# Changing an antibody Fv against a bacterial DUF3850 protein

The target is a bacterial DUF3850 domain-containing protein, possibly just one domain of it: MNHELKIWPQYFARVKDGTKTFEIRNNDRGFQMGDTVLLKEYVPTQVGEPGHYTGEYLARKVGYVYRAEGNSVVFSLMPLDWRVNE

The starting design is an antibody Fv: VH: QVQLVQSGAEVKKPGSSVKVSCKASGGTFSRFAISWVRQAPGQGLEWMGGIFRIFGTVNYAQKFQGRVTITADESTSTAYMELSSLRSEDTAVYYCARLGPGNDDDEDQVVEGFSIWGQGTTVTVSS VL: QSALTQPASVSASPGQSITISCTGTSSDMDEDLPFSWYQQHPGKAPKLLIFDVNQRPSGVSHRFSGSKSGNTASLTISGLQAEDEADYYCASGGLIVPTVFGTGTKVTVL

Co-folded model of the target and the binder:
Amino acid sequence: MNHELKIWPQYFARVKDGTKTFEIRNNDRGFQMGDTVLLKEYVPTQVGEPGHYTGEYLARKVGYVYRAEGNSVVFSLMPLDWRVNE
Amino acid sequence: QVQLVQSGAEVKKPGSSVKVSCKASGGTFSRFAISWVRQAPGQGLEWMGGIFRIFGTVNYAQKFQGRVTITADESTSTAYMELSSLRSEDTAVYYCARLGPGNDDDEDQVVEGFSIWGQGTTVTVSS
Amino acid sequence: QSALTQPASVSASPGQSITISCTGTSSDMDEDLPFSWYQQHPGKAPKLLIFDVNQRPSGVSHRFSGSKSGNTASLTISGLQAEDEADYYCASGGLIVPTVFGTGTKVTVL
């Protein structure tokens, strides 16, 4: 299954440089191991500026999935070429 | 400046196939998805599928899975949609449209919608 | 899979405002998915009117505005003019997530 997610610039940068290897979401959209996630850099609404996409994105595979209380989910970000059972 | 130019109208018999082309003039597909959307007479817009070349991703609407094939030729900046096992209810105008992060006339505005549409290709399926 | 639900038609007199609703499932209306509106005059290809819920492309009148809350989105046309008589479609989806169009709304200017 494919997902597209907004991610703020400061977190996008950490996923890009490899220091952030996971995502936390408060609305579990049925993320499953092996799914593809497109992380799209998005500047949130600020005073005098509506929120907007920057046009930058990163693709990852969903790895390990932890489902928490309150419809929260944490999943690891694997390289796009990662295979389940590898 | 970018235009999508589609191939001409087609009249087909039931059971046959049609292949519609969509050529980008003044640009490339490299960072964009190309989708195919059809509209039967008097009906609404129906997304059929799309191709996003960067990841080699092709997605099809479940209704058309198994009958539609979407491809692209980067060297000619042309996308193709082929629909097989045609029936009379496939009579429609078929549009291609470009989706993806792109700039409009405002340098700071990234557009995340179908901002460029082909002119449409009428396919008539009749015996 | 299922189309987003729109009213079949809406009409008003010139100068008035109208609002077109668009309702879908929580997955179709996900706040992280791009959401857009299209205008289509008879015999013409659709034209992008609103993207990312409430953003106007260059050249689109400020009379058009969009909003989205929960599973319902709205397109508002203020100061209705004759040229606004057209069909209007909402859509959700993205580069790797399939697009779903709404059922369409015919706007009639009385």

All structures and binding outcomes here come from modelling, and none has been measured. H: and L: mark the binder's heavy and light chains, each numbered sequentially. Residues without a prefix belong to the target.

The light chain holds the target's N-terminal strand. In CDR-L3, L:L95, L:I96 and L:V97 all hydrogen bond to E4 through backbone, and between them pack on N2, H3, E4, L38 and Y57. In CDR-L1, L:D30 and L:D32 form salt bridges with R29, and L:D32 also reaches R25. The heavy chain covers the patch around Y57 with H:F52, H:F55 and H:P101, while H:V110 and H:E112 lie against Y53.

Each mutant is built on the baseline, meaning the best design so far, and compared with it.

## H:V110N and L:Q55R

Together, H:V110N and L:Q55R leave the predicted stability of the complex about unchanged. In CDR-H3, the valine packs on Y53 and T54, whereas the polar asparagine shifts to T54 and G55. In CDR-L2, the arginine brushes G51 and H52 instead of P50, and elsewhere H:P101 loses Y57. The contacts move without a net benefit, so the baseline stays.

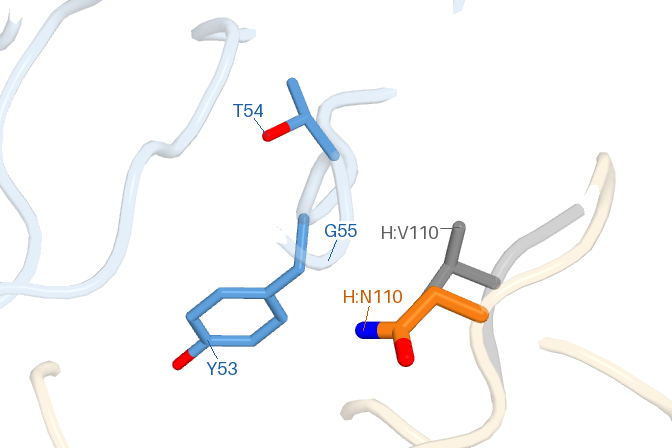
H:V110N beside Y53, T54 and G55, with the old side chain gray, the new one orange and target residues blue. Throughout, dashed lines are the polar contacts of just the one model drawn; the discussion ignores those that don't recur across predictions.

## H:I54T, L:E31G and L:I96Y

Relative to the baseline, H:I54T, L:E31G and L:I96Y make the predicted interaction far weaker. The mutant has no reliable placement, so only the old contacts can be read. H:I54 has no consistent partner, L:E31 makes a backbone hydrogen bond to K6, and L:I96 bonds to N2 and E4 while packing on L38. Glycine could loosen CDR-L1 and tyrosine could crowd the strand, but this mutant cannot separate those effects.

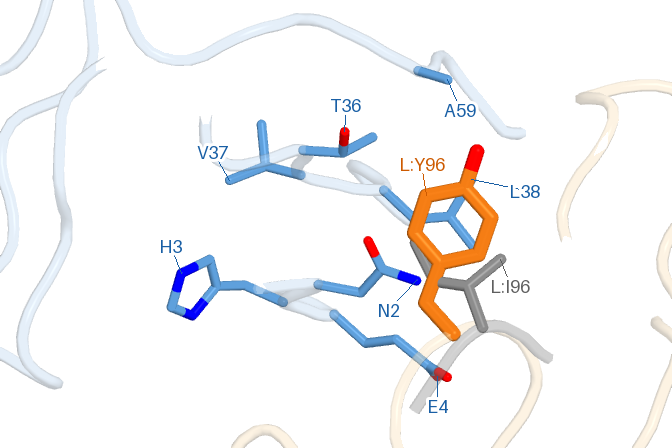
L:I96Y with the target's N2 to E4 and T36 to L38.

## L:V97L

The L:V97L variant shows much poorer predicted binding, and the model cannot settle on a pose. Valine lies along N2, H3 and E4, with a backbone hydrogen bond to E4. Leucine adds only one carbon, but it also moves the branch away from the backbone. A compact, beta-branched side chain probably suits this extended stretch better.

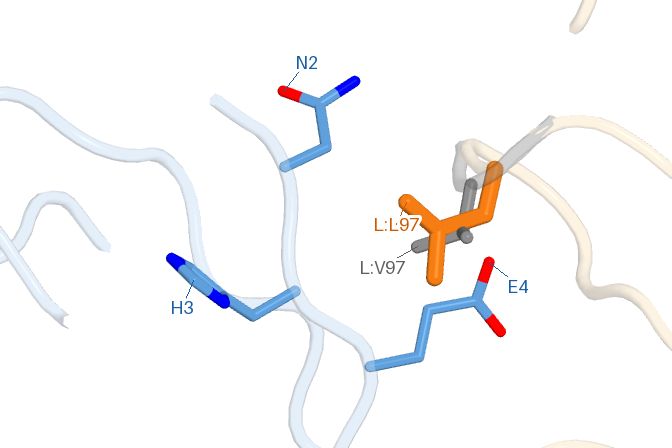
L:V97L next to the target's N2, H3 and E4.

## H:F52R and L:D30Q

The binder with H:F52R and L:D30Q is predicted to underperform the baseline badly, and its position on the target is uncertain. Originally H:F52 packs on Y57 and L:D30 pairs with R29. Arginine puts a flexible, charged side chain in place of the ring, and neutral glutamine cannot make the salt bridge. Either could be responsible.

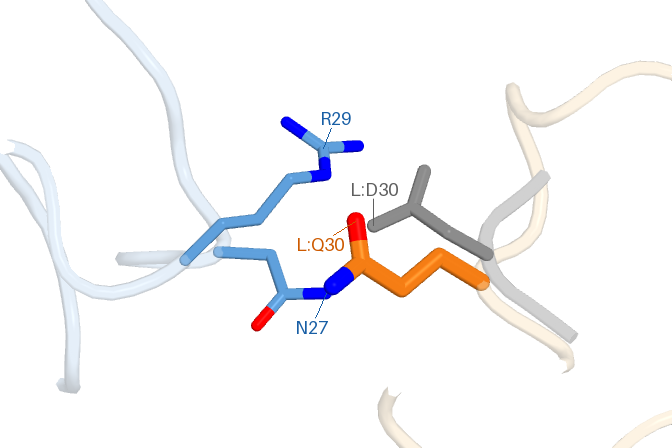
L:D30Q near N27 and R29, with the mutant laid onto the baseline's pose.

## L:I96T

L:I96T greatly weakens predicted binding, leaving no trustworthy pose. Threonine keeps isoleucine's beta branch but is shorter and polar. Branching alone is therefore not enough, and the site probably needs the hydrocarbon that isoleucine lays against N2, E4 and L38.

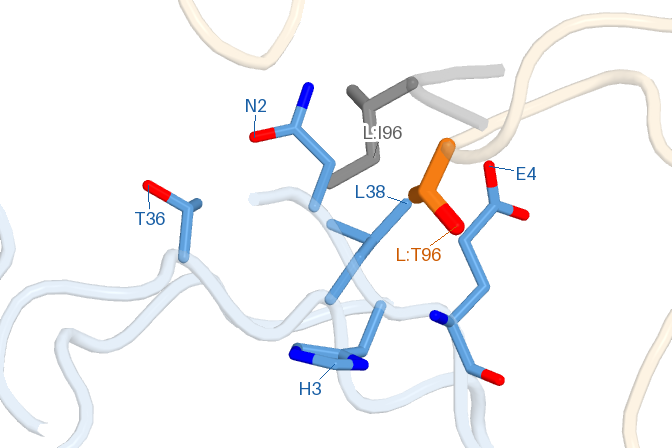
L:I96T near N2, E4, T36 and L38, with the mutant superimposed on the baseline's pose.

## L:I96Y

Modelled with the target, the L:I96Y variant appears to be a far weaker binder, again without a dependable pose. This change alone could account for the earlier triple mutant's result, leaving the effects of H:I54T and L:E31G unknown. Since both a smaller polar residue and a large aromatic lose out, the space between the N-terminal strand and L38 seems to suit a medium aliphatic side chain.

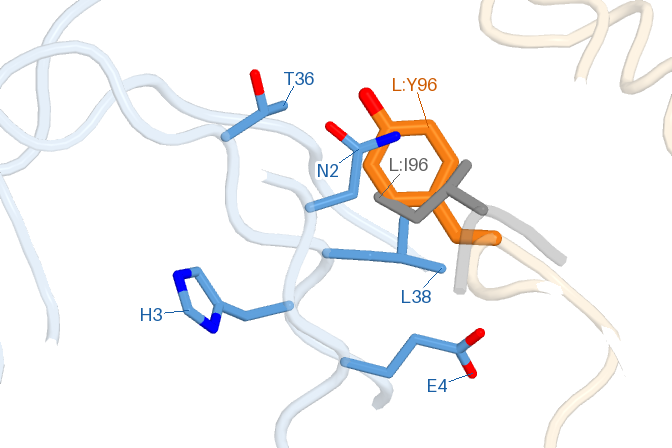
L:I96Y among the target's N2, H3, E4, T36 and L38.

## H:F52L, H:I54V and L:L95I

The combination of H:F52L, H:I54V and L:L95I is predicted to destabilize the complex. L:I95 keeps the E4 hydrogen bond and L38 packing but loses Y57. H:L52 only grazes Y57, where phenylalanine packs against it. H:V54 picks up a light touch on that tyrosine, and H:R31 gains a backbone hydrogen bond to it. Thinner packing around Y57 is a plausible cause, though no single change is isolated.

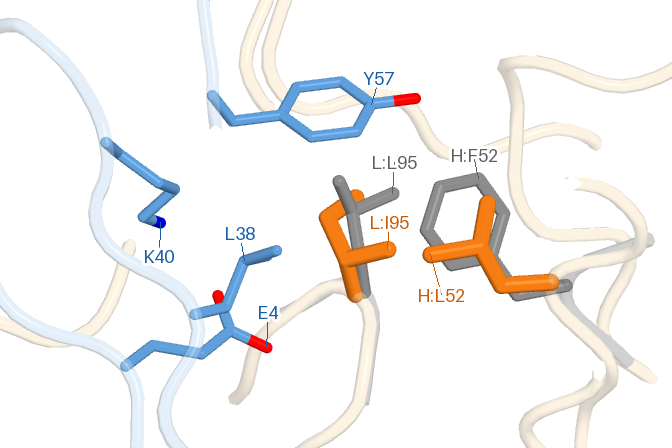
L:L95I and H:F52L with the target's E4, L38, K40 and Y57.

## H:E112Y

Compared with the baseline, H:E112Y makes the predicted interaction stronger. This CDR-H3 glutamate forms a salt bridge with K40 and packs on Y53. Tyrosine gives up the charge pair and packs on both residues. Lysine has a long hydrocarbon stem, so a ring covering it and Y53 may be worth more than a salt bridge that competes with water. This mutant becomes the baseline.

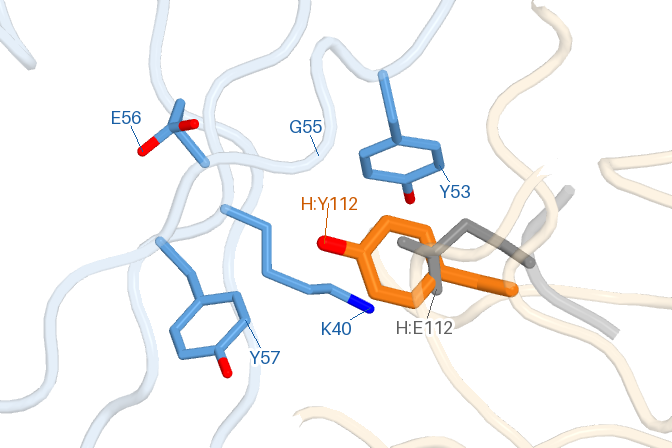
H:E112Y with the target's K40, Y53 and G55 to Y57.

## L:D32E and L:L95V

The L:D32E, L:L95V variant shows far poorer binding in the model, which finds no convincing arrangement. In the starting structure, L:D32 sits against L5 and K6 and pairs with R25 and R29. Glutamate keeps the charge but may carry it too far out. Valine shortens the side chain at L:95 that packs on L38. Both changes look conservative, and their effects cannot be separated.

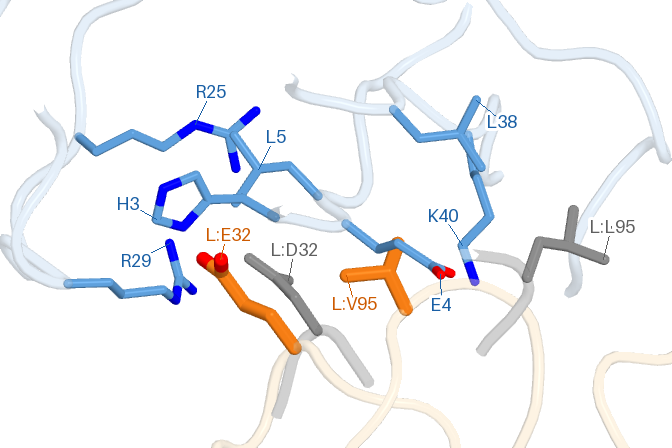
L:D32E and L:L95V near E4, R25, R29, L38 and K40, with the mutant placed on the baseline's pose.

## H:R31V and L:P34A

With H:R31V and L:P34A, the binder is expected to fall short of the baseline. In CDR-H1, the arginine now hydrogen bonds to the G55 backbone, which a valine side chain cannot do, and H:V31 finds no lasting contact. In CDR-L1, proline lightly touches K40 and Y53, while alanine keeps only K40. L:D32 gains a backbone hydrogen bond to K40, but apparently this does not offset the lost arginine bond, a looser loop, or both.

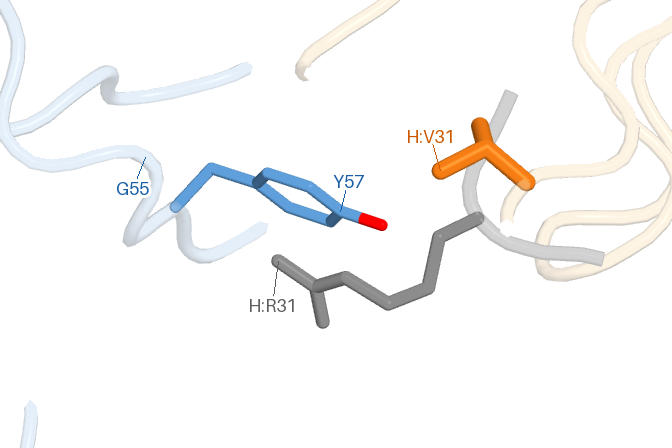
H:R31V beside the target's G55 and Y57.

## H:P101N, L:P34Y and L:V97E

H:P101N, L:P34Y and L:V97E together sharply weaken predicted binding. Locally, each looks reasonable. H:N101 loses G55 but hydrogen bonds to Y57, L:Y34 packs on K40 and Y53, and L:E97 keeps the strand contacts while adding a salt bridge to R29. H:Y112 and L:D32 also gain hydrogen bonds.

However, H:V110 loses Y53, H:Y112 loses K40, and L:D30 stops packing on R29. The contacts do not fully explain so large a drop. Replacing both prolines and the beta-branched valine may cost the loops their preferred shapes.

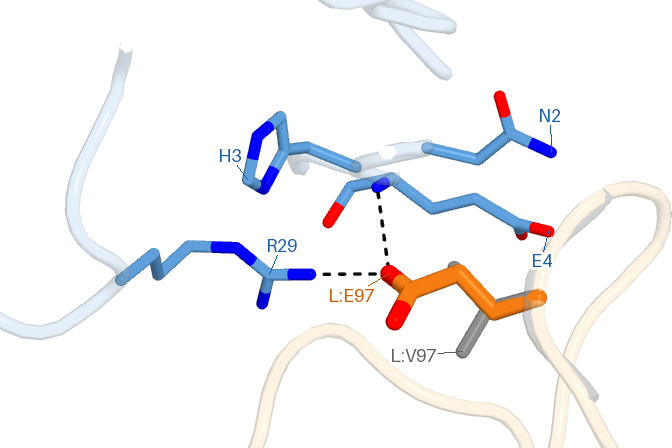
L:V97E with the target's N2, H3, E4 and R29.

## H:I54D, H:Q109Y and L:Q55R

In the modelled complex, the variant with H:I54D, H:Q109Y and L:Q55R looks like a stronger binder. H:I54 only skims Y57, whereas aspartate packs on it and makes a hydrogen bond. H:Q109 has no regular partner, but tyrosine reaches the target's H52. L:R55 turns a slight touch on P50 into packing and hydrogen bonds to the G51 backbone.

These longer-reaching or more polar side chains seem to make use of the interface's rim. None gets individual credit, and L:Q55R brought no net gain when paired with H:V110N. All three are carried forward.

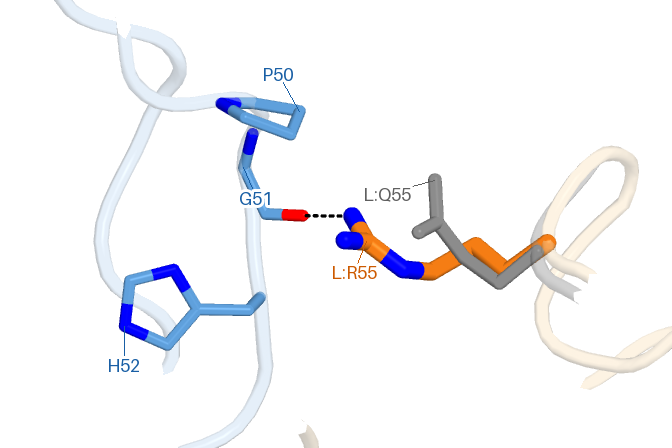
L:Q55R against the target's P50, G51 and H52.

## H:P101L

H:P101L is predicted to make the complex less stable. Proline packs on G55 and Y57, while leucine keeps only G55. Losing Y57 may not be the whole story, since that contact also disappeared in the first mutant with no net cost. Proline's restraint on the CDR-H3 backbone may matter more, which would also fit the mutant containing H:P101N. The proline stays.

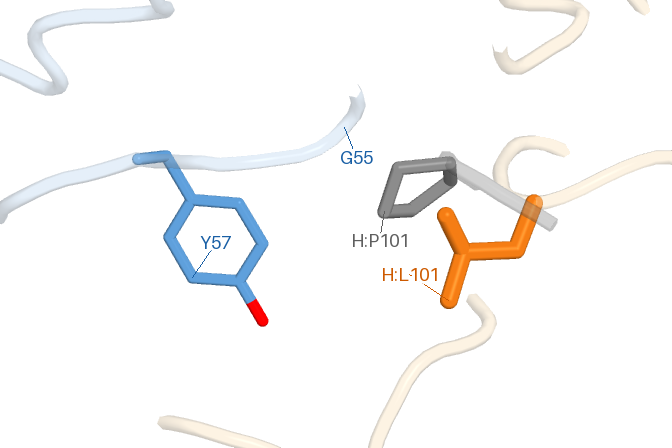
H:P101L beside the target's G55 and Y57.

## H:F55L and H:V58I

Against the baseline, H:F55L and H:V58I give a stronger predicted interaction. In CDR-H2, phenylalanine packs on L38, Y57, A59 and L80, yet leucine retains only A59. Neither residue at H:58 contacts the target consistently. The contacts do not explain this gain, although a better-seated loop is one possibility. Both changes join the baseline.

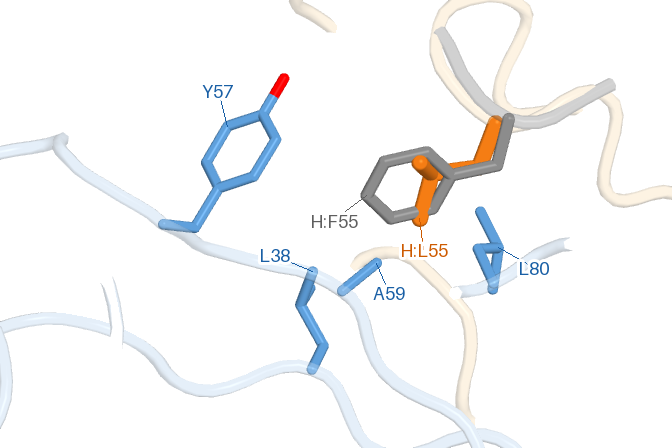
H:F55L with the target's L38, Y57, A59 and L80.

## L:D52E

The L:D52E variant shows essentially unchanged predicted binding. Both acids pack on Y53, so this CDR-L2 position seems to tolerate the extra length. H:Y109 loses P50 and H52, and L:R55 loses P50, which suggests that those rim contacts are not individually decisive. The aspartate stays.

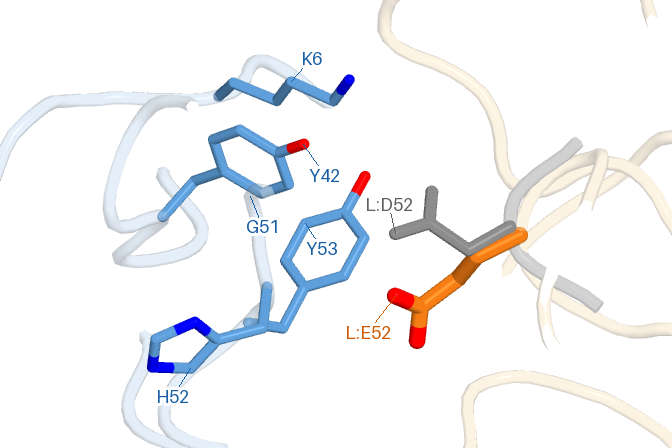
L:D52E near the target's K6, Y42 and G51 to Y53.

## What this target wants from a binder

The best design carries H:I54D, H:F55L, H:V58I, H:Q109Y, H:E112Y and L:Q55R. It is predicted to bind far better than the start, with a confidently modelled interface.

Its sequence is: VH: QVQLVQSGAEVKKPGSSVKVSCKASGGTFSRFAISWVRQAPGQGLEWMGGIFRDLGTINYAQKFQGRVTITADESTSTAYMELSSLRSEDTAVYYCARLGPGNDDDEDYVVYGFSIWGQGTTVTVSS VL: QSALTQPASVSASPGQSITISCTGTSSDMDEDLPFSWYQQHPGKAPKLLIFDVNRRPSGVSHRFSGSKSGNTASLTISGLQAEDEADYYCASGGLIVPTVFGTGTKVTVL

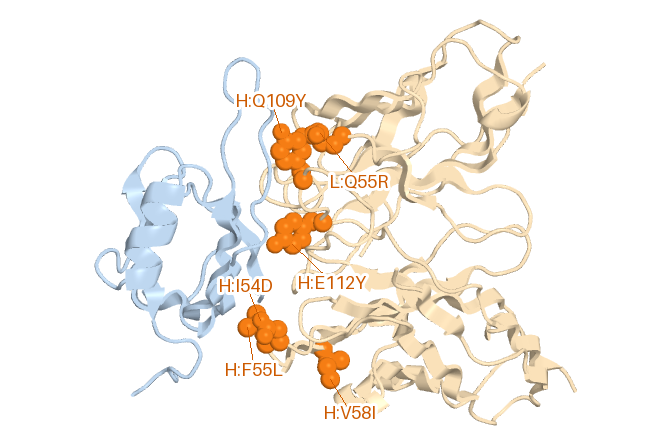
The whole final complex, with the target pale blue, the binder pale orange and the changed side chains as orange spheres.

The predictions favor leaving CDR-L3 as it is along the N-terminal strand. Single changes support isoleucine at L:96 and valine at L:97, while the case for leucine at L:95 rests on combined changes. They also favor, with that same caveat, short acids at L:30 and L:32 facing R29 and R25.

On the other side, they favor tyrosine at H:112 over K40 and Y53, and proline at H:101 against G55. Less directly, they support phenylalanine at H:52 and aspartate at H:54 on Y57, and arginine at H:31 bonding to the G55 backbone. H:Y109 and L:R55 along the P50 to H52 loop help as part of a set, as does the pairing of H:L55 with H:I58.

The predictions argue against resizing the CDR-L3 side chains, removing the loop prolines, or accepting a change merely because it adds contacts.